The target is a DNA repair REX1-B-domain-containing protein from Mucorales.

Target sequence: MSNPVLKKLQQLQRAQETRIALYQEFEEAYQDYLKEKCPEEQYSSICKIVTEGFQEVSWEIQAIESDFRDTDRADLAQLVRRLQLAEKEKLNDASTVRIQIYTIESKKGDMDYDATVEEAKQKLQHTMAEIQEAWDDIRQEMAEQAYEE

Starting minibinder: NDEDDIKEVKKAKAILKAIIKILKIVNAFQPDNEDLQEFIDALEDIVDGDVDPDDFEEAFEDLEDFLDDLLDALDDDDKFLKRVARILKRFAKN

Co-folded model of the target and the binder:
């Protein structure tokens, strides 16, 4: 393990795996809530917990970005920055979908549920494609660094 | 070196503070769980203290052991606590 760039990219990958796991836990709790299998208080607590988790992952990845910048790899820092901007947009997109559903339950009849939710889901899918593109570039760099070991 | 140790302690302290926040949410759902309350208190003492990296490593190992015991004791139907324990284990390993 003599390649510090590769170790840092592996750290980034582990942080991203945590973020994906948080999305999975949130999605399962959300589906349970929609099916009335999860009390609202428990669902709200999961949202708070997942939000704390996303914050911690974001801070760790920001530190990785700073370390790349400090070690004269501004190209990798910019790639991490691109990932973080897309992930921030994904979090906003997912929160918008969740808020639309809560709003409908709270103020029944105030919104066109199907059209609004579908628009938010399509934006989320576009943002997820941008994240995948950033990860394809990150995986390419990891492969190049592993060859240099 | 001492600068790397300082950065490592700051990161570990931030993660442990987030874990404590999450455990306090769980404690609100289990106010009678004295083992959980004692564990939270012990973690707060570590975070509030002037401790070295070895103390944080021990705290994370203790957290993993506590979570393993909690998961072993849970019913298959306790989805909320199982989900929270899975999230906490992710942070304890990172």
């Amino acid at each position: 393990m003599s390649n510090p760039v590769l170790k840092k990219l592996q750290q980034l990958q582990r942080a991203q795996e945590t973020r994906i796991a948080l999305y999975q836990e949130f999605e399962e709790a959300y589906q349970d809530y929609l099916k009335e299998k999860c009390p609202e208080e428990q669902y709200s607590s999961i949202c708070k917990i997942v939000t704390e988790g996303f914050q911690e992952v974001s801070w760790e990845i920001q530190a990785i970005e700073s370390d790349f910048r400090d070690t004269d790899r501004a190209d990798l820092a910019q790639l991490v920055r691109r990932l973080q901007l897309a992930e921030k947009e994904k979090l906003n997109d997912a929160s918008t979908v969740r808020i639309q559903i809560y709003t409908i339950e709270s103020k029944k009849g105030d919104m066109d549920y199907d059209a609004t939710v579908e628009e938010a889901k399509q934006k989320l899918q576009h943002t997820m494609a941008e994240i995948q593109e950033a990860w394809d570039d990150i995986r390419q760099e990891m492969a190049e660094q592993a060859y240099e070991e | 070196n001492d600068e790397d140790d300082i950065k490592e302690v700051k990161k570990a302290k931030a993660i442990l503070k987030a874990i404590i926040k999450i455990l306090k949410i769980v404690n609100a759902f289990q106010p009678d769980n004295e083992d959980l309350q004692e564990f939270i208190d012990a973690l707060e003492d570590i975070v509030d203290g002037d401790v070295d990296p070895d103390d944080f490593e021990e705290a994370f190992e203790d957290l993993e052991d506590f979570l393993d015991d909690l998961l072993d004791a849970l019913d298959d139907d306790d989805k909320f606590l199982k989900r929270v324990a899975r999230i906490l284990k992710r942070f304890a390993k990172n």

All structures and binding outcomes here are computer predictions, judged by how a model scores the interface, and none is measured.

What does R90L do on the binder's fourth helix? It is predicted to boost binding. The arginine rests against only the target's A21, whereas leucine also reaches T18 and L22. A nonpolar side chain probably suits this patch better, even though the binder's N94 loses its hydrogen bond to the target's T18. R90L joins the running best.

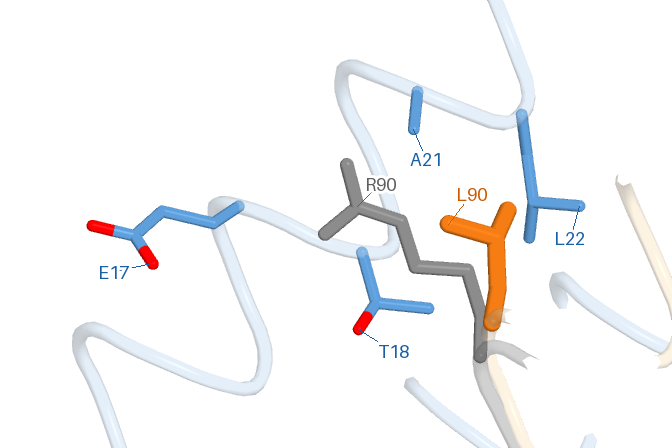
R90L beside the target's T18, A21 and L22, with the old side chain gray, the new one orange and target residues blue. The close-ups each come from a single predicted structure, whose polar contacts are dashed; a bond that most other predictions lack is treated as absent in the text.

How does V84Y, on the same helix, fare? It is predicted to diminish binding sharply. Valine sits against the target's I49, but with tyrosine the model cannot place the binder reliably. The large ring may simply not fit, and valine stays.

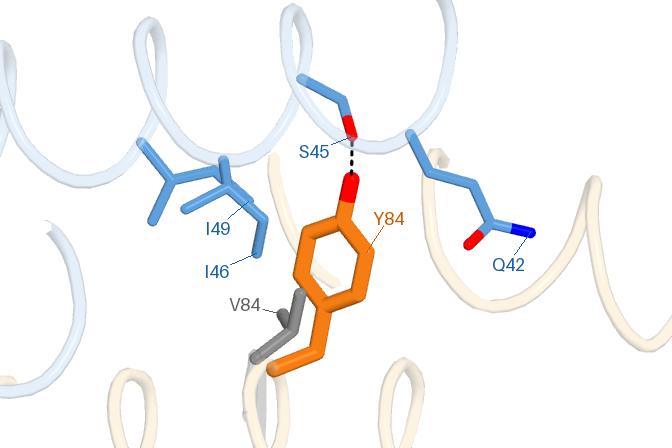
V84Y with the target's Q42, S45, I46 and I49.

What follows from K21E, a charge reversal on the binder's first helix? The variant is inferior by the score and is dropped. Lysine forms a salt bridge with the target's E52, while glutamate finds no lasting partner and is plausibly repelled. The binder's F29 also loses the target's S45, and its F91 loses T18 and L22.

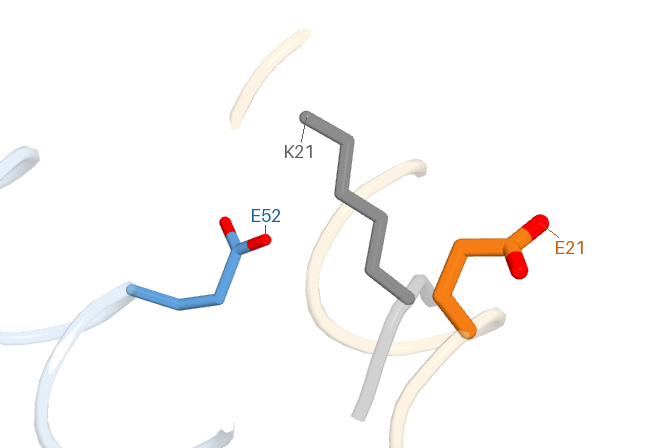
K21E with the target's E52.

What happens with R83M on the fourth helix? This mutation is predicted to be very harmful. The arginine lies against the target's E25, E28, A29 and I46, forms salt bridges with both glutamates and hydrogen-bonds to the backbone of E25. Methionine offers neither charge nor a hydrogen-bond donor, which may be why no dependable complex emerges. Arginine is retained.

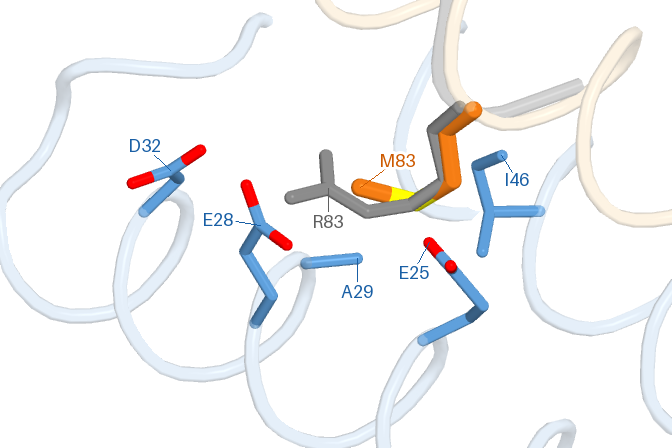
R83M with the target's E25, E28, A29, D32 and I46.

How does the first helix take I15F? It is predicted to diminish binding, so it is discarded. Isoleucine only grazes the target's E56, and phenylalanine presses against it. The binder's N94 regains its hydrogen bond to the target's T18, but its F91 loses T18 and V57. The added bulk may disturb packing that is worth more than the new contact.

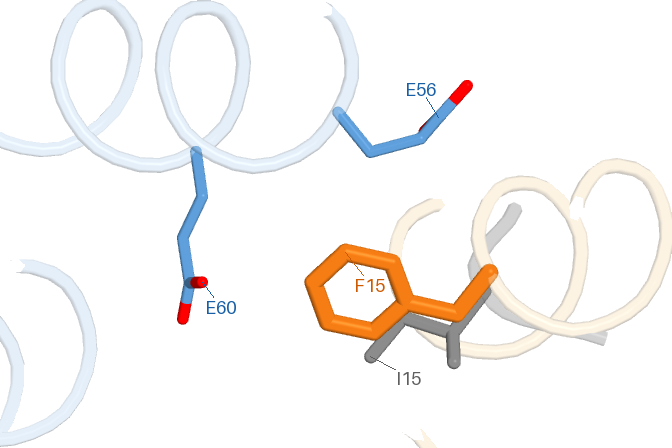
I15F with the target's E56 and E60.

What about L70F, on the binder's third helix? This variant is superior by the score. Neither side chain keeps contact with the target, so the interface does not explain the gain, though better packing within the binder is one possibility. The running best now carries R90L+L70F.

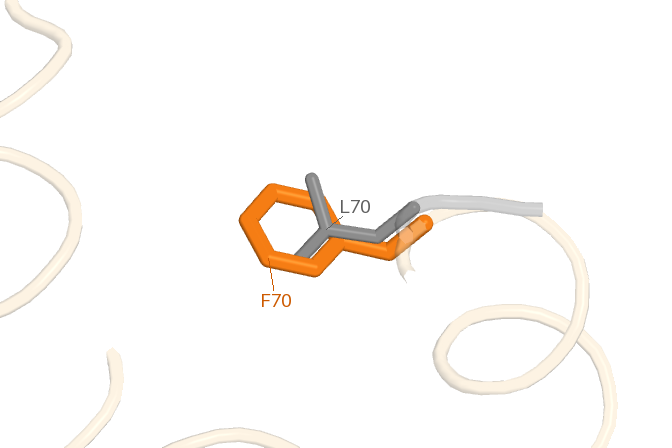
L70F, with no target residue near enough to draw.

What is the effect of K11R on the first helix? It is predicted to be harmless, with no gain. Lysine touches the target's E60 and forms a salt bridge with it, whereas arginine makes no persistent contact. That bridge therefore seems to contribute little. The running best keeps lysine.

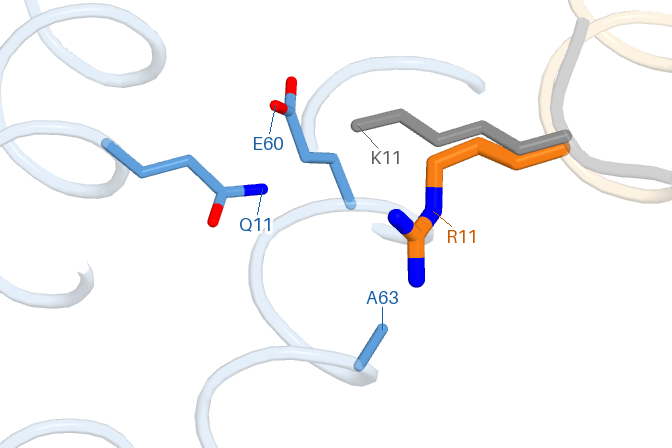
K11R with the target's Q11, E60 and A63.

Where does R83K leave the design? It is far inferior by the score and is set aside. Lysine preserves the salt bridges to the target's E25 and E28 and the backbone hydrogen bond, but no longer packs against E28. Farther along, the binder's F91 loses the target's T18, L22 and V57. Positive charge alone is evidently insufficient, and arginine's longer reach and flat tip may help seat the whole helix.

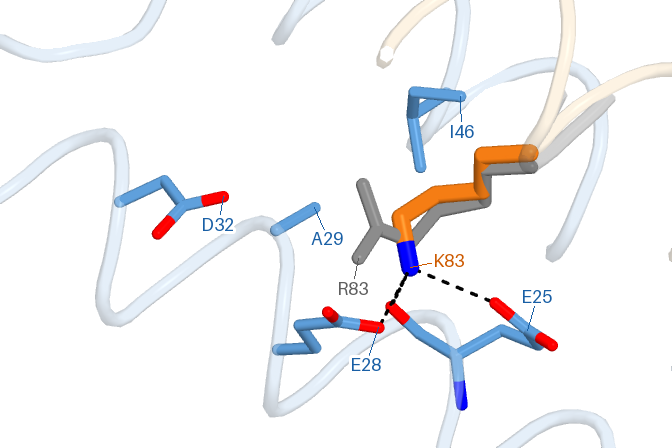
R83K with the target's E25, E28, A29, D32 and I46.

What comes of R86T, about a turn farther along the fourth helix? The mutation is predicted to be harmful. Threonine touches the target's E25 but cannot replace arginine's salt bridge to it. The binder's R83 picks up a bridge to the target's D32, while its F91 loses V57. The missing charge and threonine's weaker helix preference could both contribute, and R86 remains.

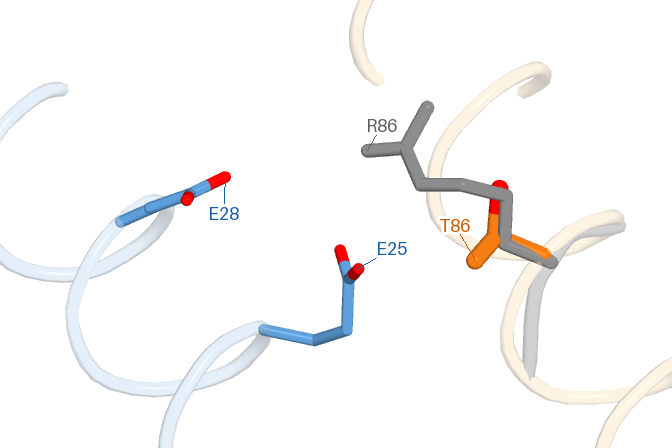
R86T with the target's E25 and E28.

How does A14R on the binder's first helix compare? It is predicted to boost binding. Alanine scarcely reaches the target's E56, but arginine forms a salt bridge with it and lies against both E56 and W59. A long, positive side chain appears well matched to an acid beside an aromatic ring. The running best becomes R90L+L70F+A14R.

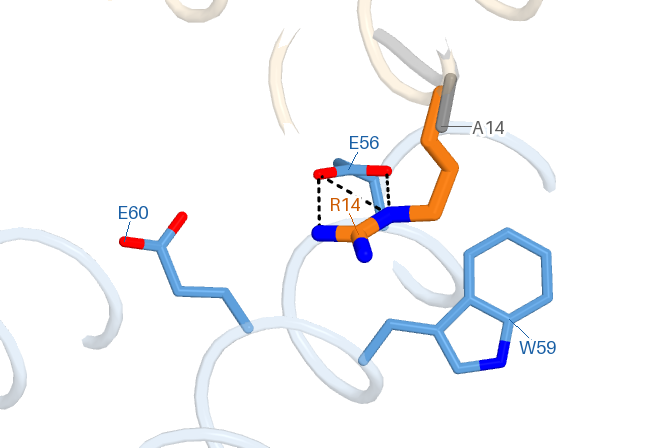
A14R with the target's E56, W59 and E60.

What does L90A do on the fourth helix? Predicted binding is diminished. Leucine covers the target's T18, A21 and L22, while alanine just brushes T18. The binder's R86 gains some packing against the target's E25, without making up the loss. Leucine stays, and its advantage seems to come from filling this patch rather than merely removing the original arginine.

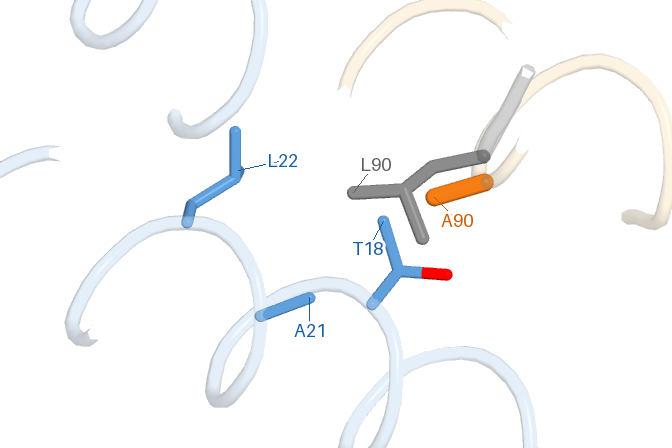
L90A with the target's T18, A21 and L22.

How does K21R play out on the first helix? By the score it is level with the running best, and it is not adopted. Both side chains form a salt bridge with the target's E52. Together with K21E, this suggests that positive charge matters here more than the exact shape carrying it.

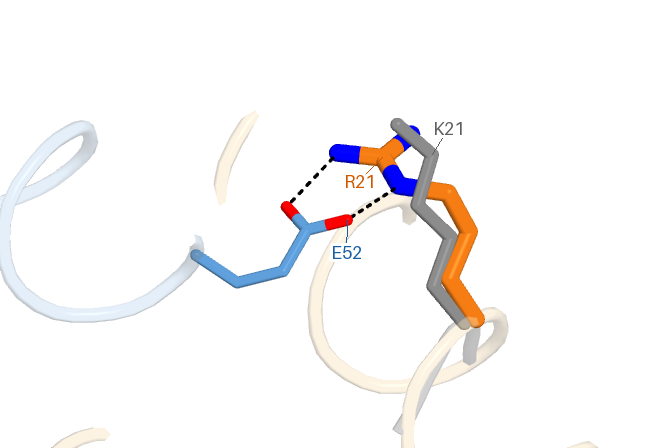
K21R with the target's E52.

What results from F80L on the fourth helix? It is predicted to be harmful, so phenylalanine is kept. The ring spans the target's Q42, S45 and I46, whereas leucine misses S45. The binder's K79 also loses a salt bridge to the target's D32, although its I22 gains contact with E52. The broader ring probably covers this surface better.

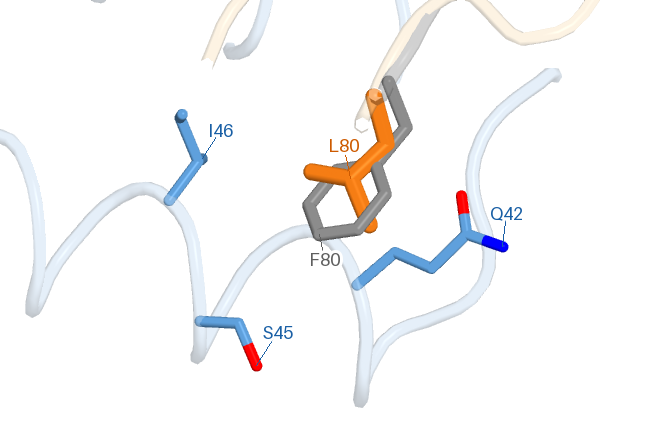
F80L with the target's Q42, S45 and I46.

And V84I, a turn along the same helix? This mutation is predicted to be harmless but brings no improvement. Isoleucine keeps valine's contact with the target's I49 and adds I46, while the binder's F29 loses the target's S45. There seems to be room for a little extra bulk, but the running best keeps valine.

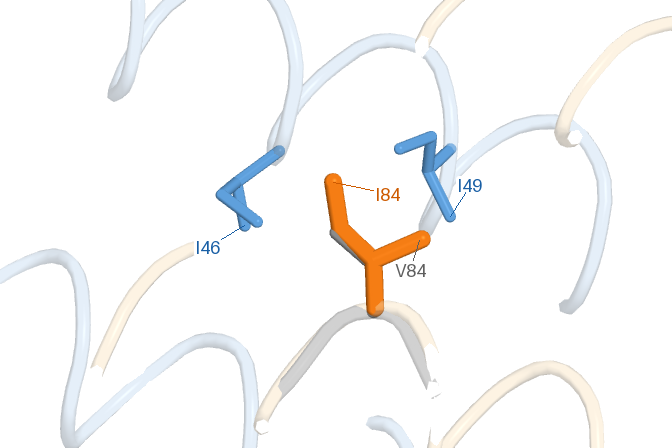
V84I with the target's I46 and I49.

What does the score make of R83Y? The variant is far inferior and is not carried forward. Tyrosine touches the target's E28 and A29 and hydrogen-bonds to D32, but gives up arginine's salt bridges, its backbone hydrogen bond and its packing against E25 and I46. New packing between the binder's R86 and the target's E25 does not compensate. With methionine and lysine also faring badly, this site appears to need arginine's charge and shape together.

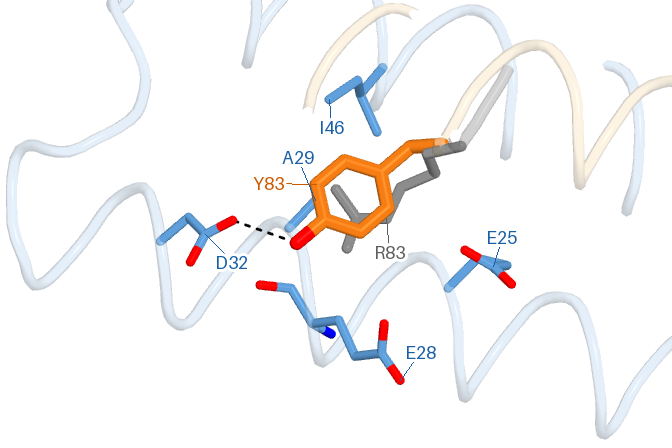
R83Y with the target's E25, E28, A29, D32 and I46.

What changes with A18F on the binder's first helix? Predicted binding is essentially unchanged, and alanine stays. Alanine only skims the target's E52, while phenylalanine lies across E52, G53 and E56, and the binder's F29 loses the target's S45. A nonpolar ring may gain little from a largely acidic surface, however much of it is covered.

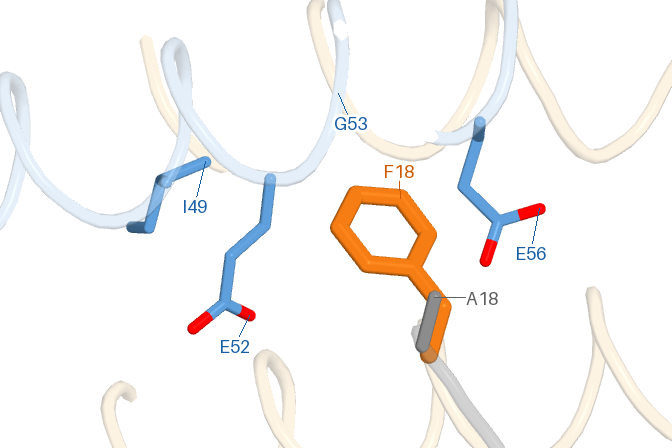
A18F with the target's I49, E52, G53 and E56.

How does V84F fare on the fourth helix? It is predicted to diminish binding greatly and is left out. Phenylalanine extends valine's contact with the target's I49 to S45 and I46, and the binder's R86 gains packing against the target's E25. However, the binder's I87 loses the target's L22, and its F91 loses T18 and L22. As with tyrosine, the ring is probably too bulky, here perhaps wedging the helix away from the target.

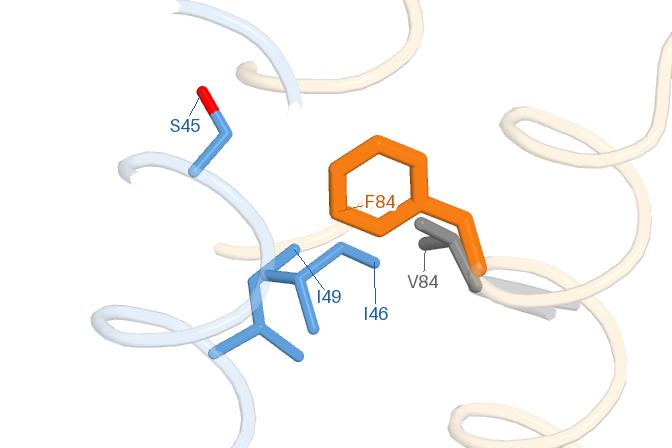
V84F with the target's S45, I46 and I49.

The best design overall carries R90L+L70F+A14R. It is far superior to the start by the score, and its interface is predicted with confidence.

Final sequence: NDEDDIKEVKKAKRILKAIIKILKIVNAFQPDNEDLQEFIDALEDIVDGDVDPDDFEEAFEDLEDFLDDFLDALDDDDKFLKRVARILKLFAKN

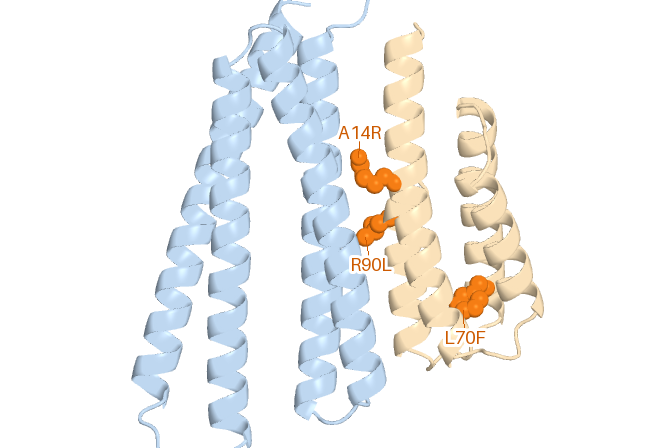
The final complex, with the target pale blue, the binder pale orange and the side chains changed from the start as orange spheres.

The predictions favor a binder whose first and fourth helices combine fitted nonpolar packing with positive charges aimed at the target's acids. On the fourth helix, they favor arginine at 83 for the target's E25 and E28, arginine at 86 for E25, phenylalanine at 80 over Q42, S45 and I46, and leucine at 90 over T18, A21 and L22. Binder position 84 suits valine or isoleucine against the target's I49. The binder's I22, I25, F29, I87 and F91 extend the nonpolar face, though no variant tests them directly.

On the first helix, the predictions favor arginine at 14 for the target's E56 and W59, and lysine or arginine at 21 for E52. Away from the interface, they prefer phenylalanine at binder position 70.

In the binder, they argue against replacing R83, even with lysine, and against aromatic rings at 84, phenylalanine at 15, glutamate at 21, threonine at 86 and smaller side chains at 80 or 90. Added contacts are no guarantee of better predicted binding, especially when they cost the binder's F91 part of its hold on the target.